Substitutions in a minibinder against a Tat pathway signal protein

The target was a Tat pathway signal protein, or possibly one domain of it. Its binding site centred on a strand near the C-terminus, together with the neighbouring strands and a proline-rich loop leading into a helix.

Target sequence: MNRRALLAAPLALAATPALASGGGGGSSTSTFFRYPTVTANTFTSDGRRGVMTVETGVDIADPALLLRAQQSAPRVRAVFNILVQREAATLLPGQPPNVDRLSRQFQSAMNIILRQRGARLLIGTVMVV

Starting binder, 63 residues: MIIIVNVGGKRFVLMAKSEEGKRLVREIHSLRRSIPMHEISMSKKIREALEKLLREAIDILAQ

This is the structural model for those sequences.
Amino acid sequence: MNRRALLAAPLALAATPALASGGGGGSSTSTFFRYPTVTANTFTSDGRRGVMTVETGVDIADPALLLRAQQSAPRVRAVFNILVQREAATLLPGQPPNVDRLSRQFQSAMNIILRQRGARLLIGTVMVV
Amino acid sequence: MIIIVNVGGKRFVLMAKSEEGKRLVREIHSLRRSIPMHEISMSKKIREALEKLLREAIDILAQ
């Protein structure tokens, strides 16, 4: 059962060449803005709490709208926190969250906060631990 | 531990129960985080490499 070592090797090889050429840890484009990761507690059958995290950002072609989205980050965080908390509260142990529902809710919330369309909501990784 | 990674409109669900499986999932998450989300959406090479890696990880975790 040495497949974990084999997987680690592909991780290192695939990640290192592609990621190094990709340039790294931040957005360098004029259309993209990443919001702070959203965190919420989940329930476990043992009464122990787990944690759900959701990475989000927006891709917005209109510079004025992008600026408004950046300026709205506290409002976005507050609404996204509520949405993630509700999703986390409905999870059973071992159940993956419904990312499609979250994505639709996040996109709708962005349109409402910005009072217009044009902000493409991106979801990165969703994790439940 | 559950991680869902969105690559090229596809969603990959990784589920780990063992500590070794959780370590693998954390490594994958760290790798994913090192690539800006925008670059994943724009680069076919990055998407294909990530998809291949995620499929391999899912096979290992399914044991």

All structures and outcomes described here were computed with a structural model, so they are plausible predictions that no measurement has verified.

At the start, the binder's first strand paired with the target's strand through backbone hydrogen bonds, from binder I2 to target V128 and from binder I4 to target V126. The binder's first helix offered R32 and R33 to target E55, and its second helix laid M37 and H38 against target F32. Each design was made from, and compared with, the best one so far, called the reference. All substitutions were in the binder.

1. The first design combined R11F and H38F. In the second strand, R11 had touched target V99 and formed a salt bridge with target D100, while H38 had rested on target F32. Carrying both, the binder formed a far stronger predicted interaction than the starting design. The pose shifted, with F11 meeting target V99 and I123, and F38 meeting target T29 and F32. Burying more nonpolar surface probably outweighed the lost salt bridges, including that of binder R33 with target E55, though neither substitution could be credited alone. This design became the reference.

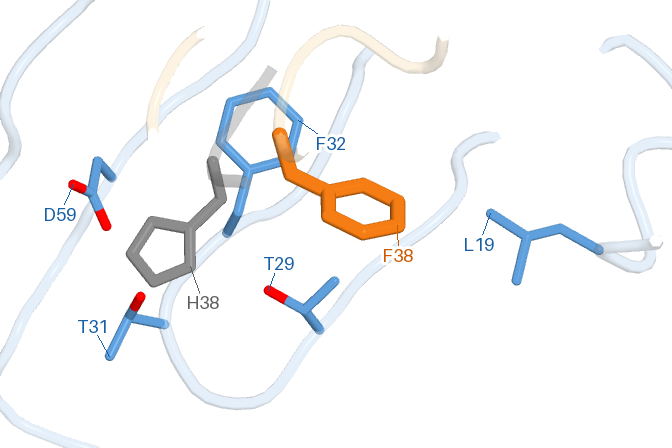
H38F near target T29 and F32, with the old side chain in gray, the new one in orange and target residues in blue. Dashes in these pictures mark polar contacts in a single prediction; the discussion ignores those that don't recur across predictions.

2. I2L changed a first-strand residue that had lain against target G94 and P96. It weakened predicted binding and was not kept. Leucine retained the backbone hydrogen bond and touched target P96, P97 and V128. Isoleucine branches at its beta carbon, which favors strands, and that shape may have fitted better beside this loop.

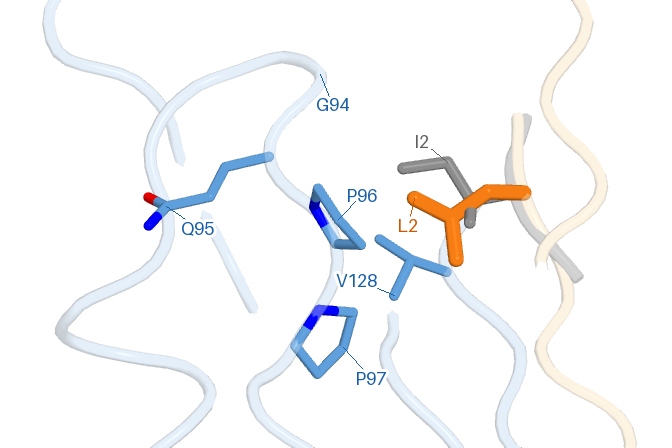
I2L beside target G94, P96, P97 and V128.

3. F11W enlarged the ring that had covered target V99 and I123. With it introduced, the modelled affinity fell, and F11 stayed. Tryptophan kept both contacts and added a hydrogen bond to target D100, but binder N6 lost its hydrogen bond to the backbone of target I123 and its packing against target G124. The larger ring may have cost its neighbour more than it gained itself.

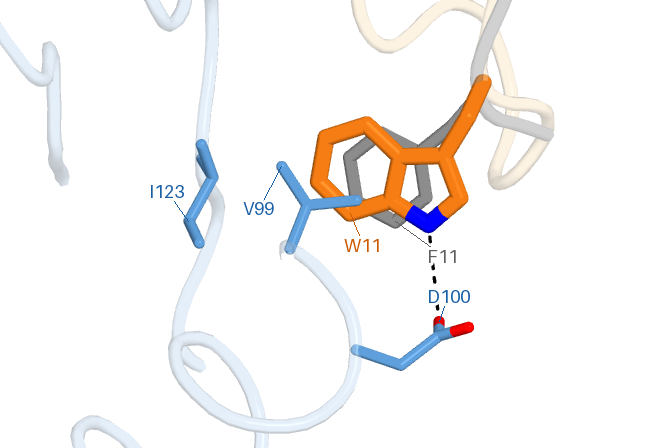
F11W with target V99, D100 and I123.

4. L50I and E56D altered two third-helix residues that had made no lasting contact with the target. Carrying them, the binder formed a far weaker computed interaction than the reference, and both were dropped. Neither new residue engaged the target, yet the pose moved and binder M37 came away from target F32, T56 and L122. Both replacements suit helices less well than the originals, so an indirect effect through the binder's fold was plausible.

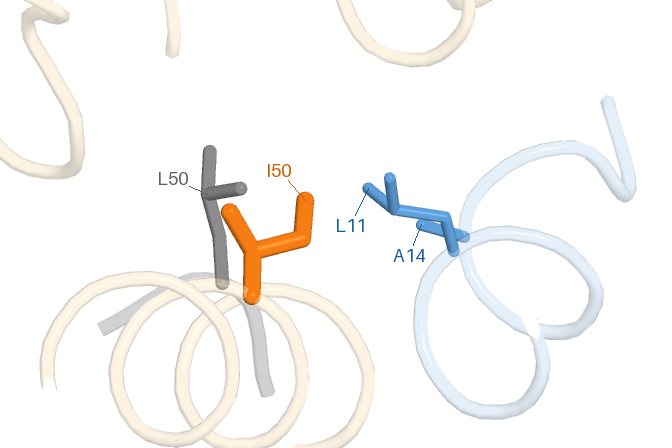
L50I with target L11 and A14.

5. E39R reversed the charge of a second-helix residue with no persistent target contact. It greatly weakened predicted binding and was discarded. Arginine found no partner on the target either, but the binder settled differently, and its R32 lost both the salt bridge to target E55 and the hydrogen bond to target T125. The contacts did not explain how the charge reversal caused this movement.

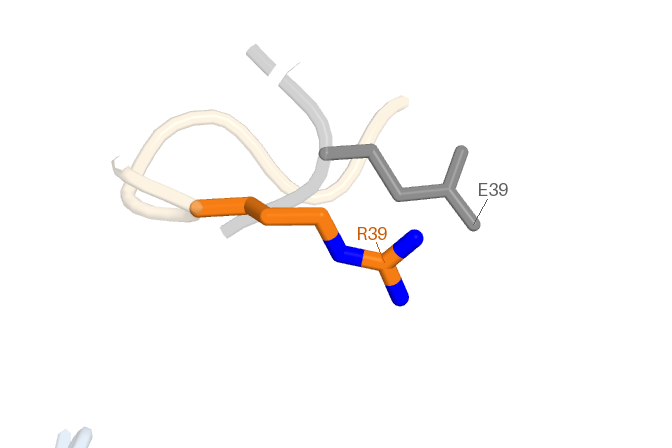
E39R, with the old binder laid onto the new pose and no target residue near enough to draw.

6. I4M replaced a first-strand residue that had sat against target P97 and V99. With it introduced, the expected affinity held roughly steady, and the reference kept I4. Methionine preserved those contacts and the backbone hydrogen bond while also reaching target P96 and V126. Its extra reach may have been offset by the cost of ordering a more flexible side chain.

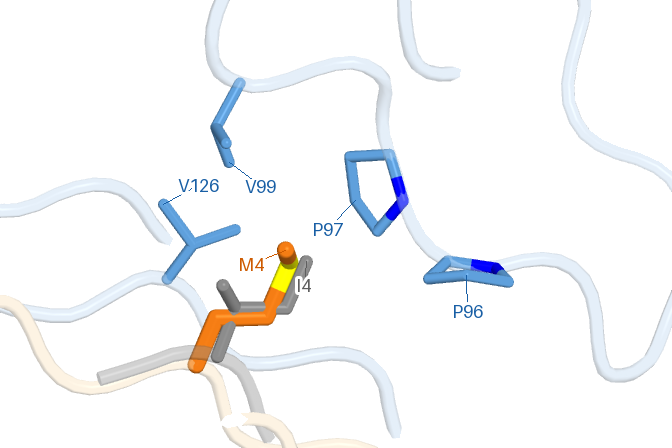
I4M among target P96, P97, V99 and V126.

7. L31I changed a first-helix residue that had only grazed target L11. Carrying it, the binder formed a stronger predicted interaction than the reference. Isoleucine lightly brushed L7, L11 and A14 in the target's nonpolar N-terminal stretch. Its shape may have suited that surface, although such faint contacts hardly explained the gain. L31I was carried forward.

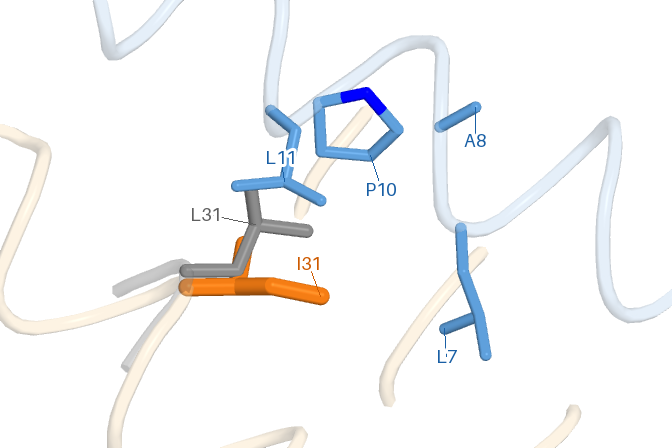
L31I near target L7, P10 and L11.

8. R32T was paired with K52Y. R32 had formed a salt bridge with target E55 and a hydrogen bond with target T125, whereas K52, in the third helix, had no stable target contact. The pair sharply weakened modelled binding and was not kept. Threonine only skimmed target T125, tyrosine gained no partner, and binder N6 lost its backbone hydrogen bond with target G124. Losing these polar links without replacement was a likely cause, though K52Y could also have contributed.

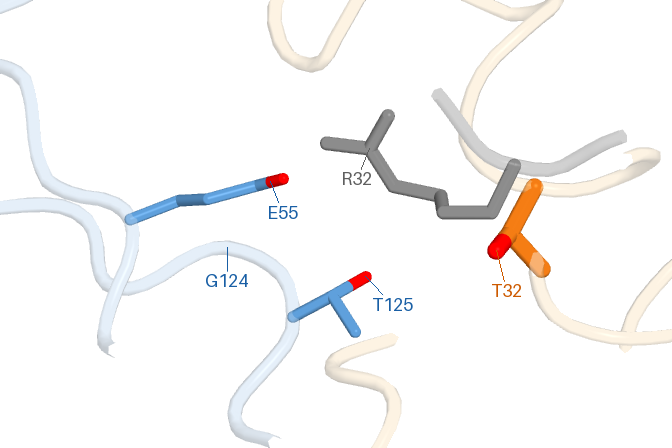
R32T with target E55, G124 and T125.

9. F11R was combined with E56D. F11 had covered target V99 and I123, and in this reference E56 had touched target L6. With both introduced, the predicted affinity fell steeply, and the reference stood. Arginine regained the salt bridge to target D100 but gave up target I123, while aspartate still touched target L6. This fitted a preference for nonpolar packing at position 11, but E56D had also appeared in design 4 and may have shared the blame.

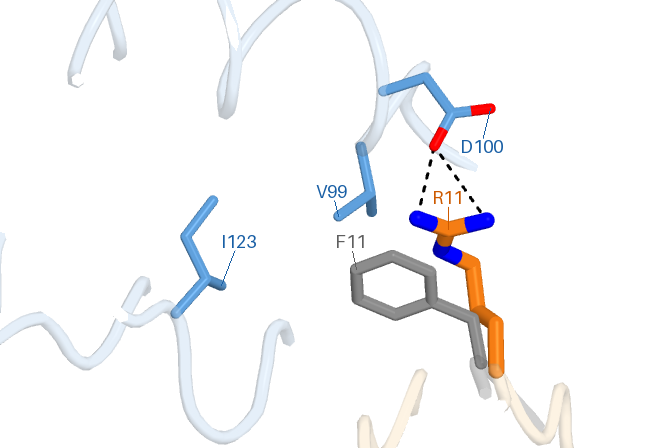
F11R with target V99, D100 and I123.

10. R32K and E39N replaced the arginine that had bonded to target E55 and T125 and a glutamate that had just brushed target P17. Carrying them, the binder formed a far weaker computed interaction than the reference, and neither was kept. Lysine, though still positive, made no salt bridge and scarcely reached target T125, and asparagine held no target contact. The pose shifted, drawing binder M37 off target F32 and L122. Lysine's shorter reach may have mattered, but design 5 had shown that position 39 was sensitive by itself.

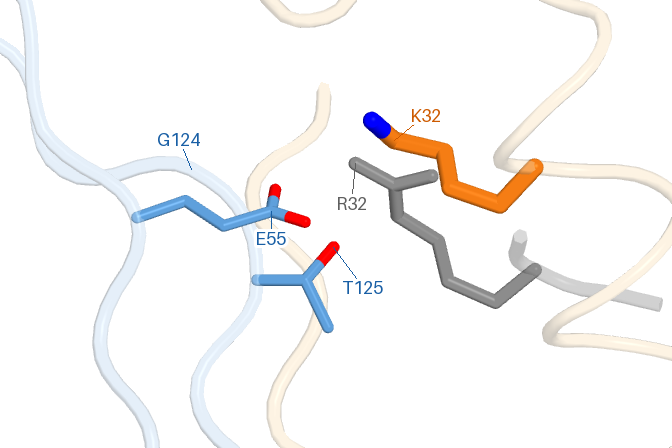
R32K with target E55, G124 and T125.

11. R32V and F38N replaced the same arginine, partner to target E55 and T125, and the ring that had lain on target T29 and F32. Together they left predicted binding essentially unchanged, and the reference was retained. Valine nestled against target T125, while asparagine hydrogen-bonded to target T29 and stayed against target F32. Binder H29 gained a hydrogen bond to target E55, and binder R33 also leaned on that glutamate. These contacts may have compensated, suggesting that R32 was replaceable when its neighbours engaged its partner.

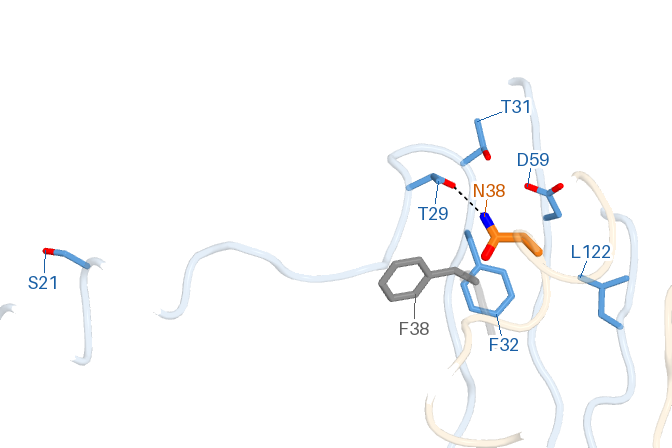
F38N near target T29 and F32.

12. R32V was next paired with F38L, again replacing the residues that had met target E55 and T125, and target T29 and F32. With this pair introduced, the modelled affinity fell, and the design was set aside. In a shifted pose, leucine had no lasting target contact and valine only grazed target T125. Because design 11 shared R32V, the difference between the two lay at position 38. A flat or hydrogen-bonding group apparently suited that spot better than a merely hydrophobic one.

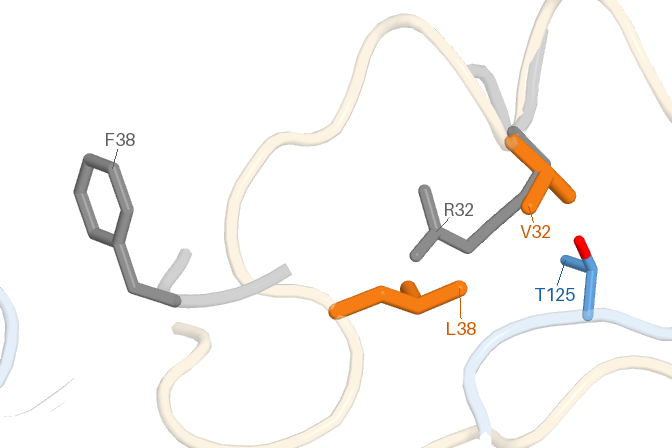
F38L and R32V with target T125, the old binder laid onto the new pose.

13. I3L changed a first-strand residue that had rested on target T125. It strengthened predicted binding. Leucine lay against target M127 instead, binder I4 gained contact with target V126, and binder R32 exchanged its hydrogen bond to target T125 for packing. The paired strands may have fitted more snugly. The same swap had been unfavorable at position 2, so local shape seemed to matter more than general strand preference. This design became the reference.

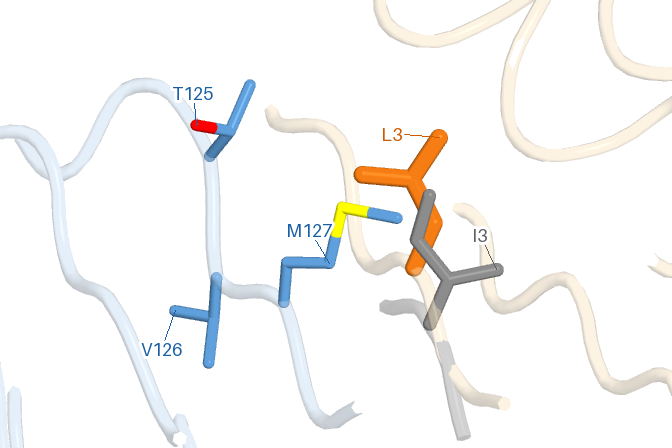
I3L beside target T125, V126 and M127.

14. N6V replaced a first-strand residue that had hydrogen-bonded to the backbones of target I123 and G124 and nestled against the latter. Carrying it, the binder formed a weaker predicted interaction than the reference, so N6 stayed. Valine kept the backbone pairing with target G124 and touched target I123, but lost the hydrogen bond there, and binder F11 slipped off target I123. Nonpolar contact probably could not replace an amide that satisfied the target's backbone.

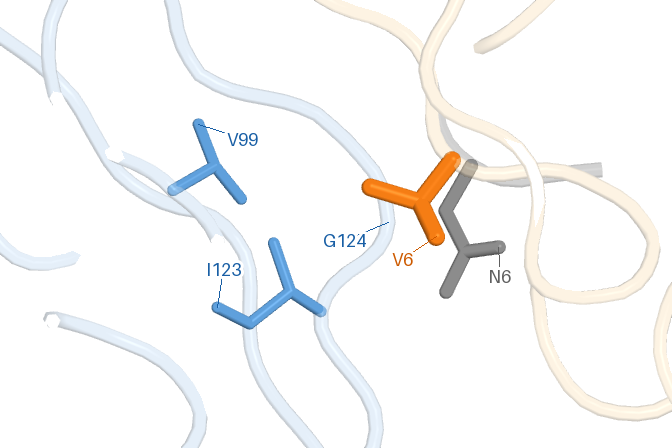
N6V with target V99, I123 and G124.

15. E20Y changed a first-helix residue that had formed a salt bridge with target R3. It left computed binding about the same and was not adopted. Tyrosine lay against target R4 instead. Aromatic rings often associate with arginine, so one peripheral contact may simply have replaced another of similar worth.

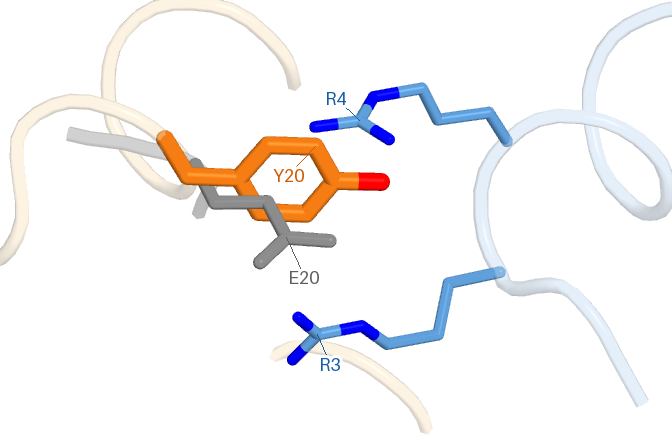
E20Y near target R3 and R4.

16. I4G removed the side chain that had touched target P97, V99 and V126. With it introduced, the predicted affinity fell sharply, and I4 was retained. Glycine kept only the backbone hydrogen bond with target V126. Since methionine had been tolerated, this position probably needed nonpolar bulk, and glycine's flexibility may also have loosened the strand.

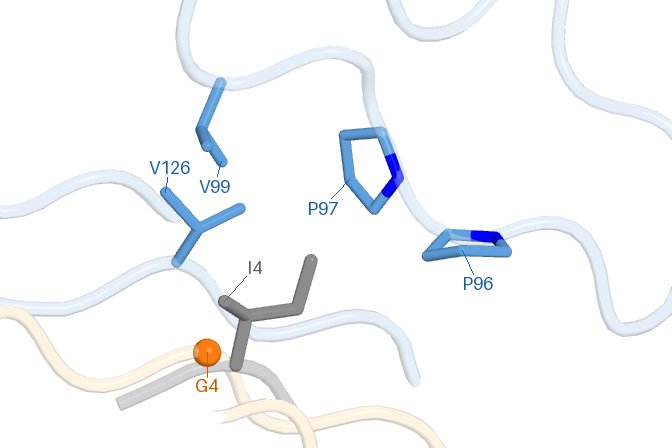
I4G among target P96, P97, V99 and V126.

17. M15R was combined with F38G. In the second strand, M15 had lightly touched target G94 and P96, while F38 had covered target T29 and F32. Carrying both, the binder formed a weaker modelled interaction than the reference, and neither was kept. Arginine made the same faint contacts as methionine, glycine hardly reached target F32, and binder R32 lost its salt bridge with target E55. Removing the ring was the likelier cause, though it was not tested alone.

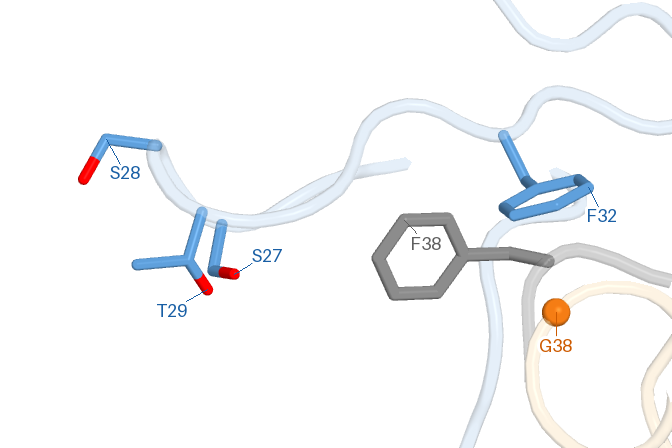
F38G near target S27, S28, T29 and F32.

The best design overall was design 13, which carried I3L, R11F, L31I and H38F. It was predicted to bind far better than the start, and its interface was modelled with confidence.

Final binder sequence: MILIVNVGGKFFVLMAKSEEGKRLVREIHSIRRSIPMFEISMSKKIREALEKLLREAIDILAQ

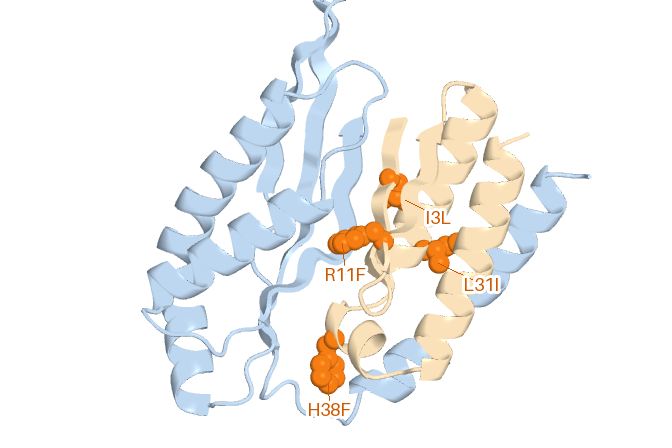
The whole final complex, with the target in pale blue, the binder in pale orange and side chains that differ from the start as orange spheres.

The predictions favored a binder whose first strand paired with target G124, V126 and V128 and carried well-fitted side chains. In that strand, this meant isoleucine at position 2, leucine at 3, isoleucine or methionine at 4, and asparagine at 6 to hydrogen-bond to the target's backbone. Nearby, phenylalanine at binder position 11 covered target V99 and I123 and was preferred to the larger tryptophan.

In the binder's helices, the predictions favored isoleucine at 31 against target P10 and L11, and a polar partner for target E55, supplied in the best design by R32 and R33. They also favored poses that kept binder M37 seated on target F32 and L122, with position 38 reaching target T29 and F32. Phenylalanine did this, as did asparagine alongside R32V.

The changes to avoid were glycine at binder position 4, leucine at 2, valine at 6 and arginine at 39, even though that last position made little contact. On the less certain evidence of paired substitutions, the predictions also disfavored threonine or lysine at 32, leucine or glycine at 38, and aspartate at 56.